Researcher: The target is OLC1v1028073C3, from Pentapetalae: MGANVSTWQEPNGSSLPPSQKKPQVIAFHSSAKWKVHFEALKQTSKLIVIDFTASWCGPCRYIEPAIYEFAAKYTDVEFVKIDVDELEDVAEEFGVQAMPTFILIKQGKQLDKIVGAKKEELQKKIEKHRV

The starting design is a 94-residue minibinder: RKHWLFKLFRLANELFDKLLEAAGQEAMEIFYEAQEEFAEEAQEVETKDEYVGLVKKYANKLKELAGGKNEARISELIAEDMAKLRALAEKLSQ

How does it sit?

Modeller: All structures here are model-generated, and the binding effects are predicted from them, not measured. On the binder's first helix, L5 meets the target's Q97, and F6 lies against V84, V96, Q97 and M99. Binder F9, R10 and N13 gather around target W56, while binder D17 pairs with R61. On the second helix, M28, E29, Y32 and Q35 cover the target's G58, P59 and Y62, and E36, E40 and Q43 follow its stretch from V115 to K118.

Researcher: What is the expected outcome of F9Y relative to the start?

Modeller: Binder F9 touches target W56, A98 and M99. Binding is likely improved, making this mutant the running best. Tyrosine keeps those contacts and hydrogen-bonds to the M99 backbone, while binder Q43 gains a backbone hydrogen bond with target Q97. The gain could come from the hydroxyl or from a shift in how the binder sits.

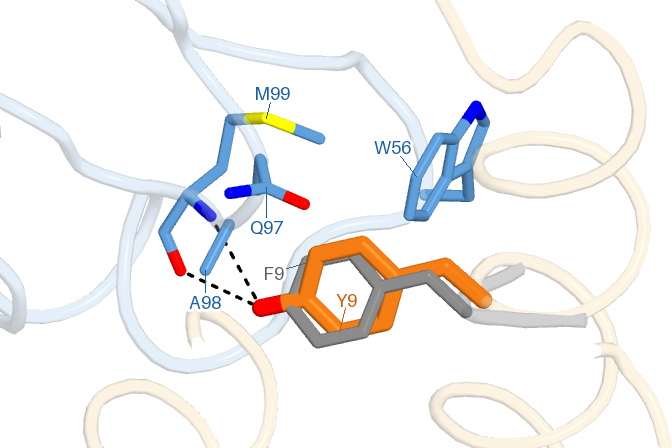
F9Y beside target W56, Q97, A98 and M99, with the old side chain gray, the new one orange and target residues blue. Only one of the repeated predictions is pictured each time, with dashes for its possible hydrogen bonds; some don't hold up in repeat predictions, and the text doesn't count them.

Researcher: Would K2N help or hurt?

Modeller: Binder K2, in the opening loop, hydrogen-bonds to target Q97. The change is predicted to hurt. Asparagine rests against target E92 instead, and the Q43 bond to Q97 also goes, though those losses alone may not explain the drop.

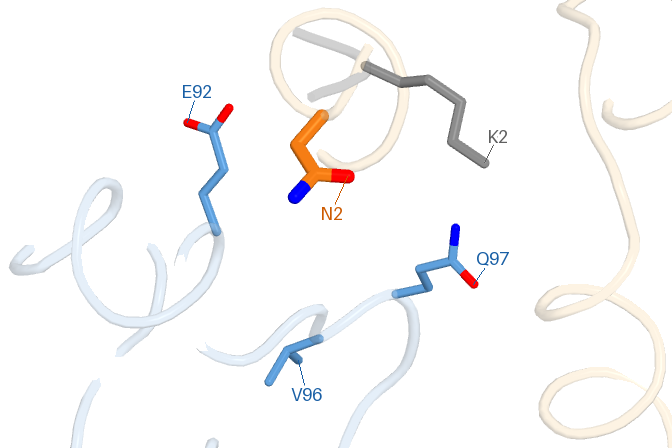
K2N with target E92, V96 and Q97.

Researcher: Would it bind better or worse after R10W?

Modeller: Binder R10 lies against target W56. Far worse, according to the prediction. The mutant cannot be placed reliably on the target, so there are no new contacts to read. Perhaps a rigid indole cannot fit where a flexible chain does.

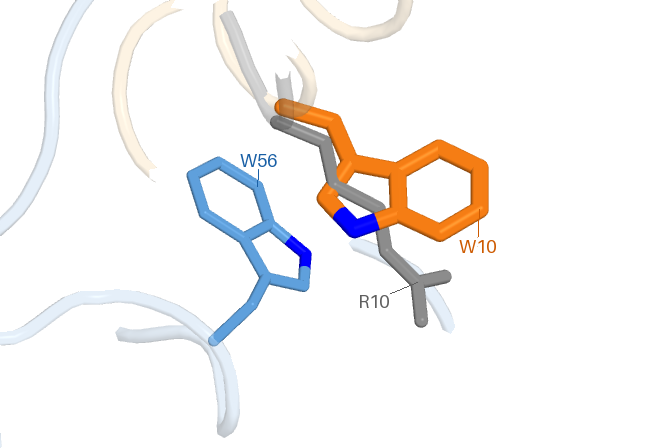
R10W with target W56.

Researcher: Judge D17Q: does binding drop?

Modeller: Binder D17 forms a salt bridge with target R61. Yes, predicted binding drops. Glutamine only grazes target G58 and R61, and its neutral amide is probably a poor substitute for a negative charge facing arginine.

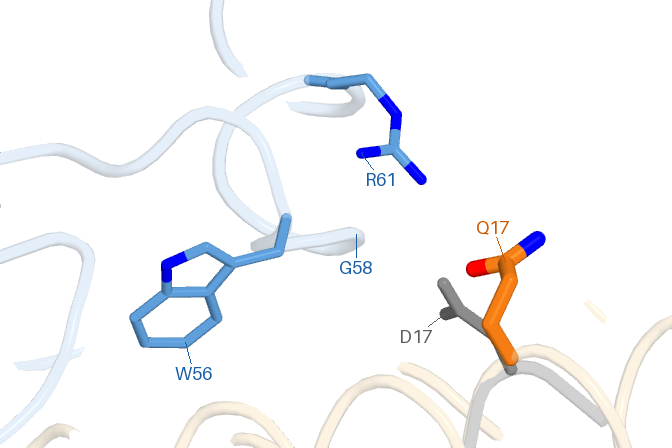
D17Q with target W56, G58 and R61.

Researcher: Would E40V strengthen the grip?

Modeller: Binder E40 makes a salt bridge with target K118. No, modelled binding stays roughly where it was, so E40 remains. Valine finds no lasting contact, and binder Q43 touches target Q97 without its hydrogen bond. This salt bridge appears dispensable.

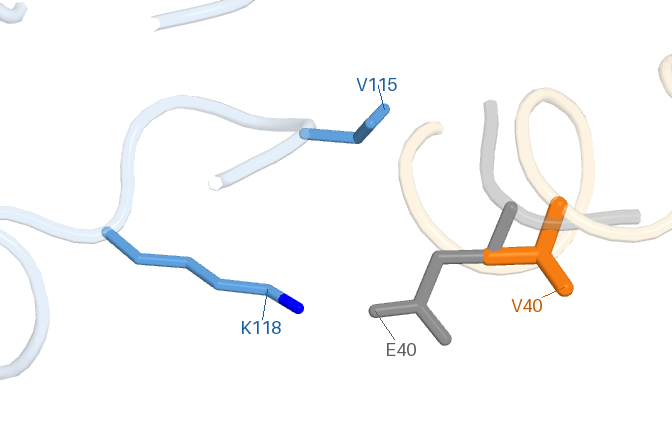
E40V with target V115 and K118.

Researcher: Does L5T damage binding?

Modeller: Binder L5 leans on target Q97. It does; binding is expected to suffer. Threonine has no stable contact, and binder K2 and Q43 both lose their bonds to Q97, although binder R10 gains a salt bridge with target D85. Leucine's longer nonpolar chain may steady this end of the interface.

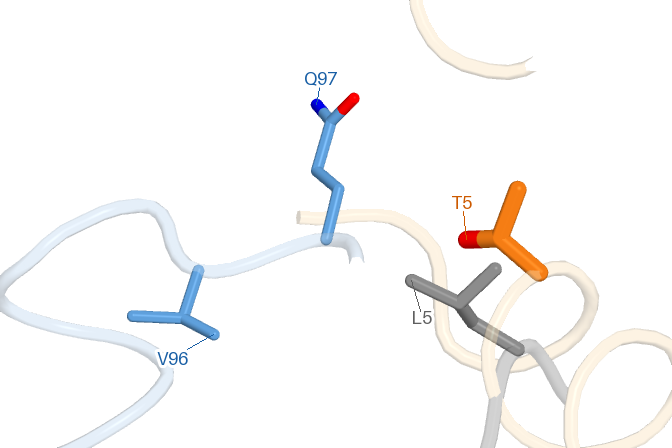
L5T with target V96 and Q97.

Researcher: How should E29D compare with the running best?

Modeller: In the running best, binder E29 only brushes target Y62. Predicted binding is comparable, and the change is not kept. The shorter aspartate hydrogen-bonds to Y62, but binder Q43 loses its bond to target Q97, so the effects may be small or cancel.

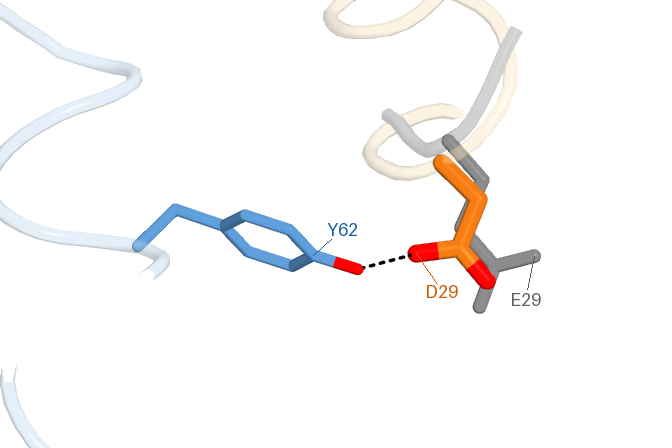
E29D with target Y62.

Researcher: Would E36N help or hurt the interaction?

Modeller: Binder E36 sits against target G116 and K118. It is predicted to help greatly, and joins F9Y in the running best. Asparagine keeps both contacts, adds target A117 and hydrogen-bonds to its backbone. A short, neutral amide can donate a hydrogen bond as well as accept one, which plausibly suits this loop better than a longer carboxylate.

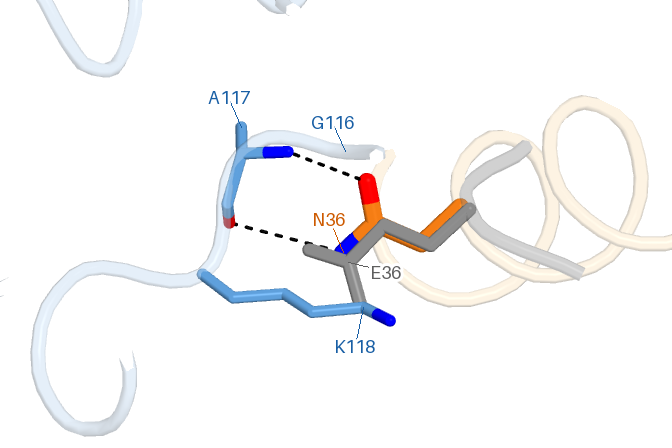
E36N with target G116, A117 and K118.

Researcher: Better or worse after R10K?

Modeller: Binder R10 still flanks target W56. Neither; binding is expected to be similar, so arginine stays. Lysine keeps the contact, suggesting that either long, flexible, positive side chain can lie along that ring.

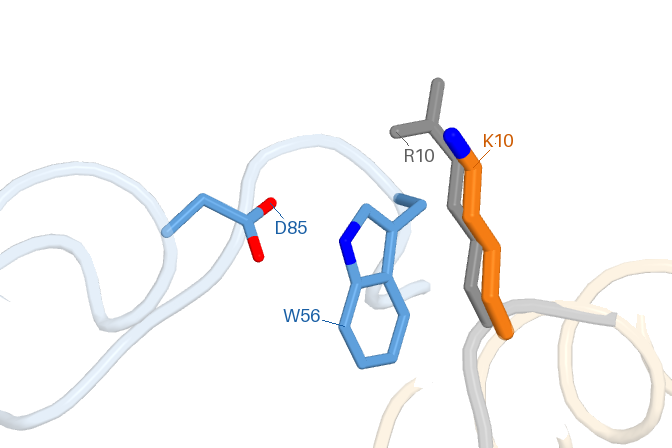
R10K with target W56 and D85.

Researcher: Does binding drop with A39W?

Modeller: Binder A39, on the second helix, lightly contacts target A98 and V115. Yes, predicted binding drops sharply. Tryptophan presses against A98, and binder K2 loses its bond to target Q97. The large ring probably crowds a close approach between the proteins.

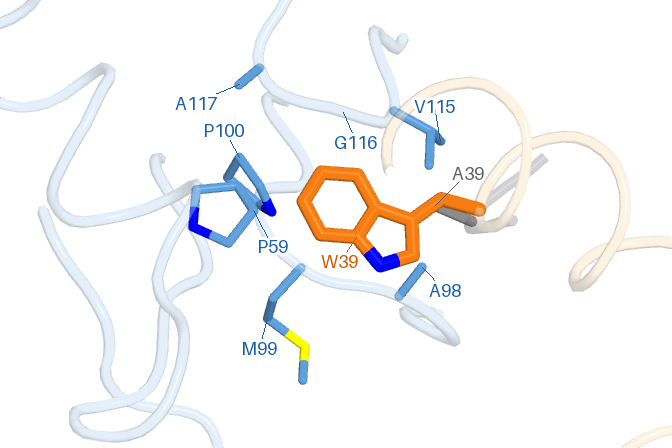
A39W with target P59, A98, M99 and V115.

Researcher: Would Y9A strengthen the binder's hold?

Modeller: Binder Y9 touches target W56, A98 and M99 and bonds to the M99 backbone. Yes, modelled binding strengthens, and A9 joins N36 in the running best. Alanine touches only W56. However, binder F6 trades target Q97 for E88 and A91, and binder A42 gains a backbone hydrogen bond with Q97. Removing the ring may let the binder settle differently, outweighing the local losses.

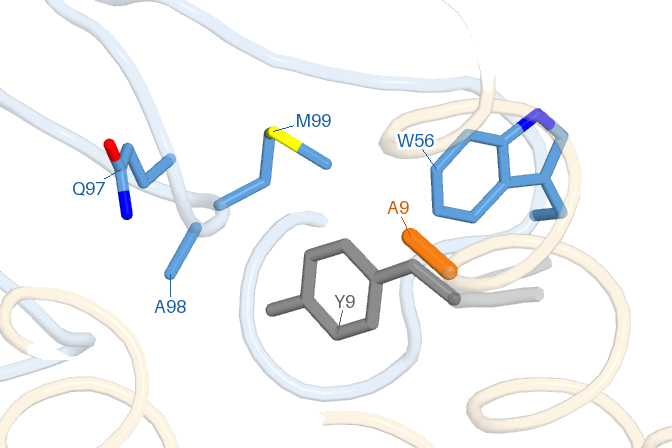
Y9A with target W56, Q97, A98 and M99.

Researcher: Assess whether N13Y damages binding.

Modeller: Binder N13 rests against target W56. It doesn't; computed binding is stable, and N13 stays. Tyrosine keeps W56, adds target C57, P59 and M99, and hydrogen-bonds to the M99 backbone. The contacts don't explain why this brings no gain.

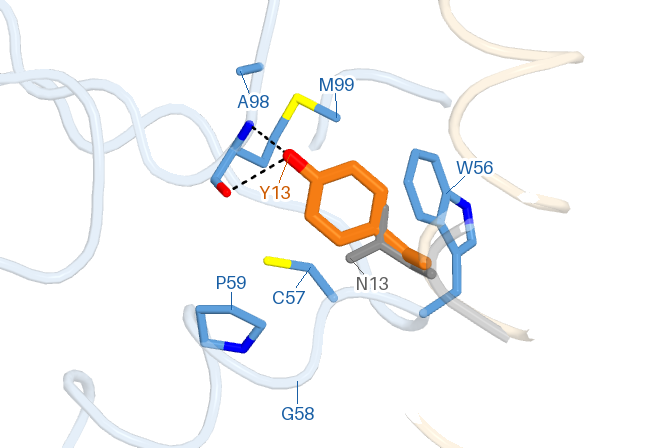
N13Y with target W56, C57, P59 and M99.

Researcher: What is expected of K2H against the running best?

Modeller: Binder K2 still bonds to target Q97. Binding is likely comparable, so lysine is retained. Histidine makes no persistent contact, and binder Q43 loses its Q97 bond. K2N loses the same bonds and fares worse, so they cannot by themselves account for that result.

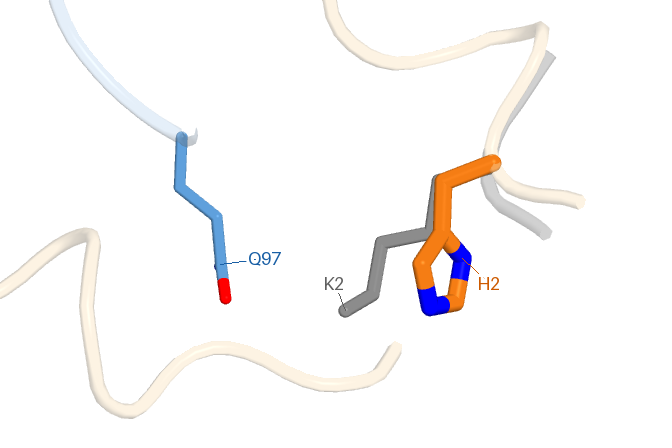
K2H with target Q97.

Researcher: Would A39R help or hurt?

Modeller: Binder A39 is just within reach of target A98 and V115. It hurts, in the prediction. Arginine contacts target P59 and A98 and bonds to the M99 backbone, but binder A42 loses its bond to target Q97. As with tryptophan, added bulk seems to disturb the fit.

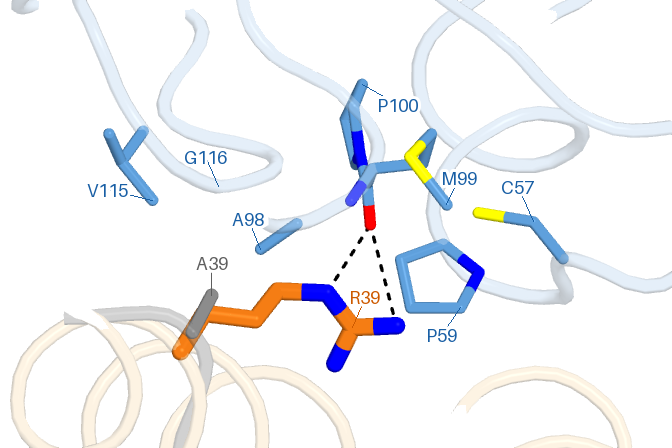
A39R with target P59, A98, M99 and V115.

Researcher: Would the R1E mutant bind better or worse?

Modeller: R1, at the binder's tip, forms a salt bridge with target E92. Neither; predicted binding is similar, and R1 stays. Glutamate scarcely reaches E92, and binder Q43 loses its bond to target Q97. A mobile chain end may simply move away from the like charge.

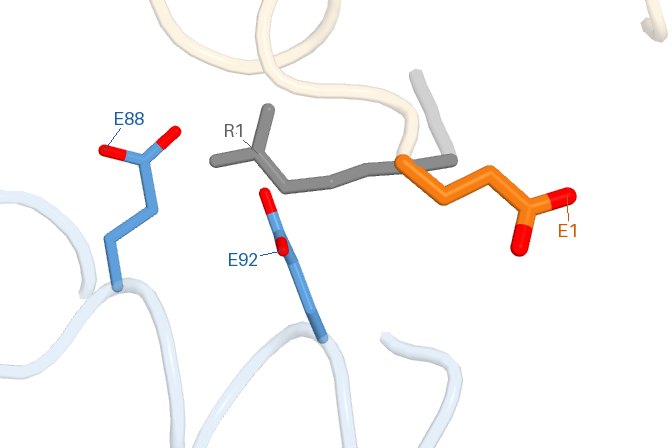
R1E with target E88 and E92.

Researcher: And R1M: does binding drop?

Modeller: This replaces the same arginine paired with target E92. No, binding is expected to hold steady, leaving the running best unchanged. Methionine lies against E92 without a salt bridge, again suggesting that this charge pair adds little.

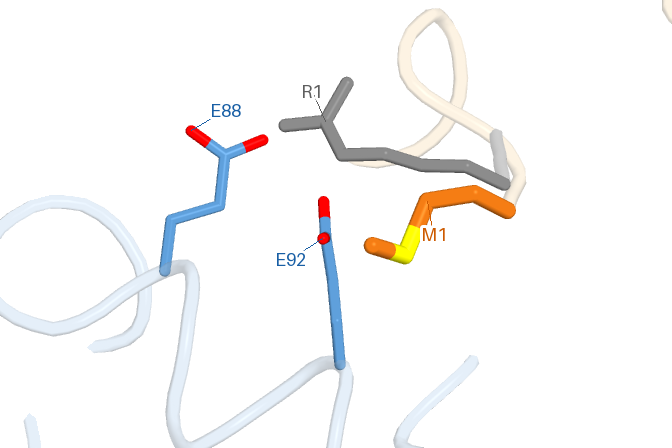
R1M with target E88 and E92.

Researcher: Which design is best overall?

Modeller: Relative to the start it is F9A+E36N, and it is predicted to bind far better, with a confidently modelled interface: RKHWLFKLARLANELFDKLLEAAGQEAMEIFYEAQNEFAEEAQEVETKDEYVGLVKKYANKLKELAGGKNEARISELIAEDMAKLRALAEKLSQ

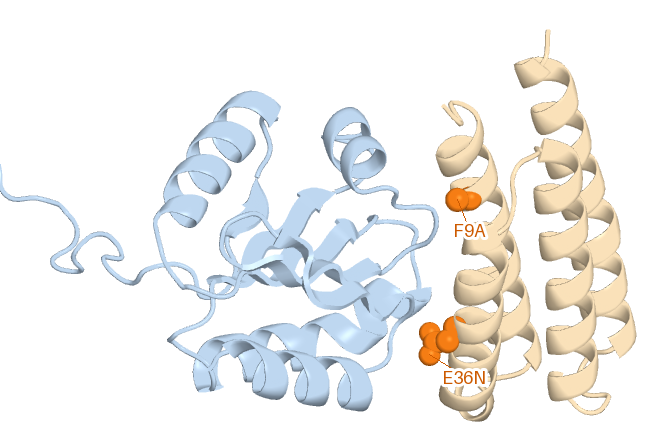
The whole final complex, with the target pale blue, the binder pale orange and the side chains of F9A+E36N as orange spheres.

Researcher: What does this target want from a binder?

Modeller: The predictions favor a short, neutral amide at binder position 36, bonding to the backbone of target A117. They favor alanine at 9 and 39, near the target's W56 and A98. At 9, tyrosine beats phenylalanine, but alanine does better still, at least alongside N36. They also favor an acid at 17 facing target R61, leucine at 5 against target Q97, and arginine or lysine at 10 along target W56.

Binder F6 covers the target patch around V84, V96 and M99, and binder M28, Y32 and Q35 cover P59 and Y62, though no mutant tests these. Positions 1, 13, 29 and 40 tolerate the changes tried.

The predictions argue against bulk at 39, tryptophan at 10, glutamine at 17, threonine at 5 and asparagine at 2. Extra contacts alone are a poor guide: a hydrogen bond to the target's M99 backbone accompanies a predicted gain from binder position 9, no difference from 13 and a loss from 39.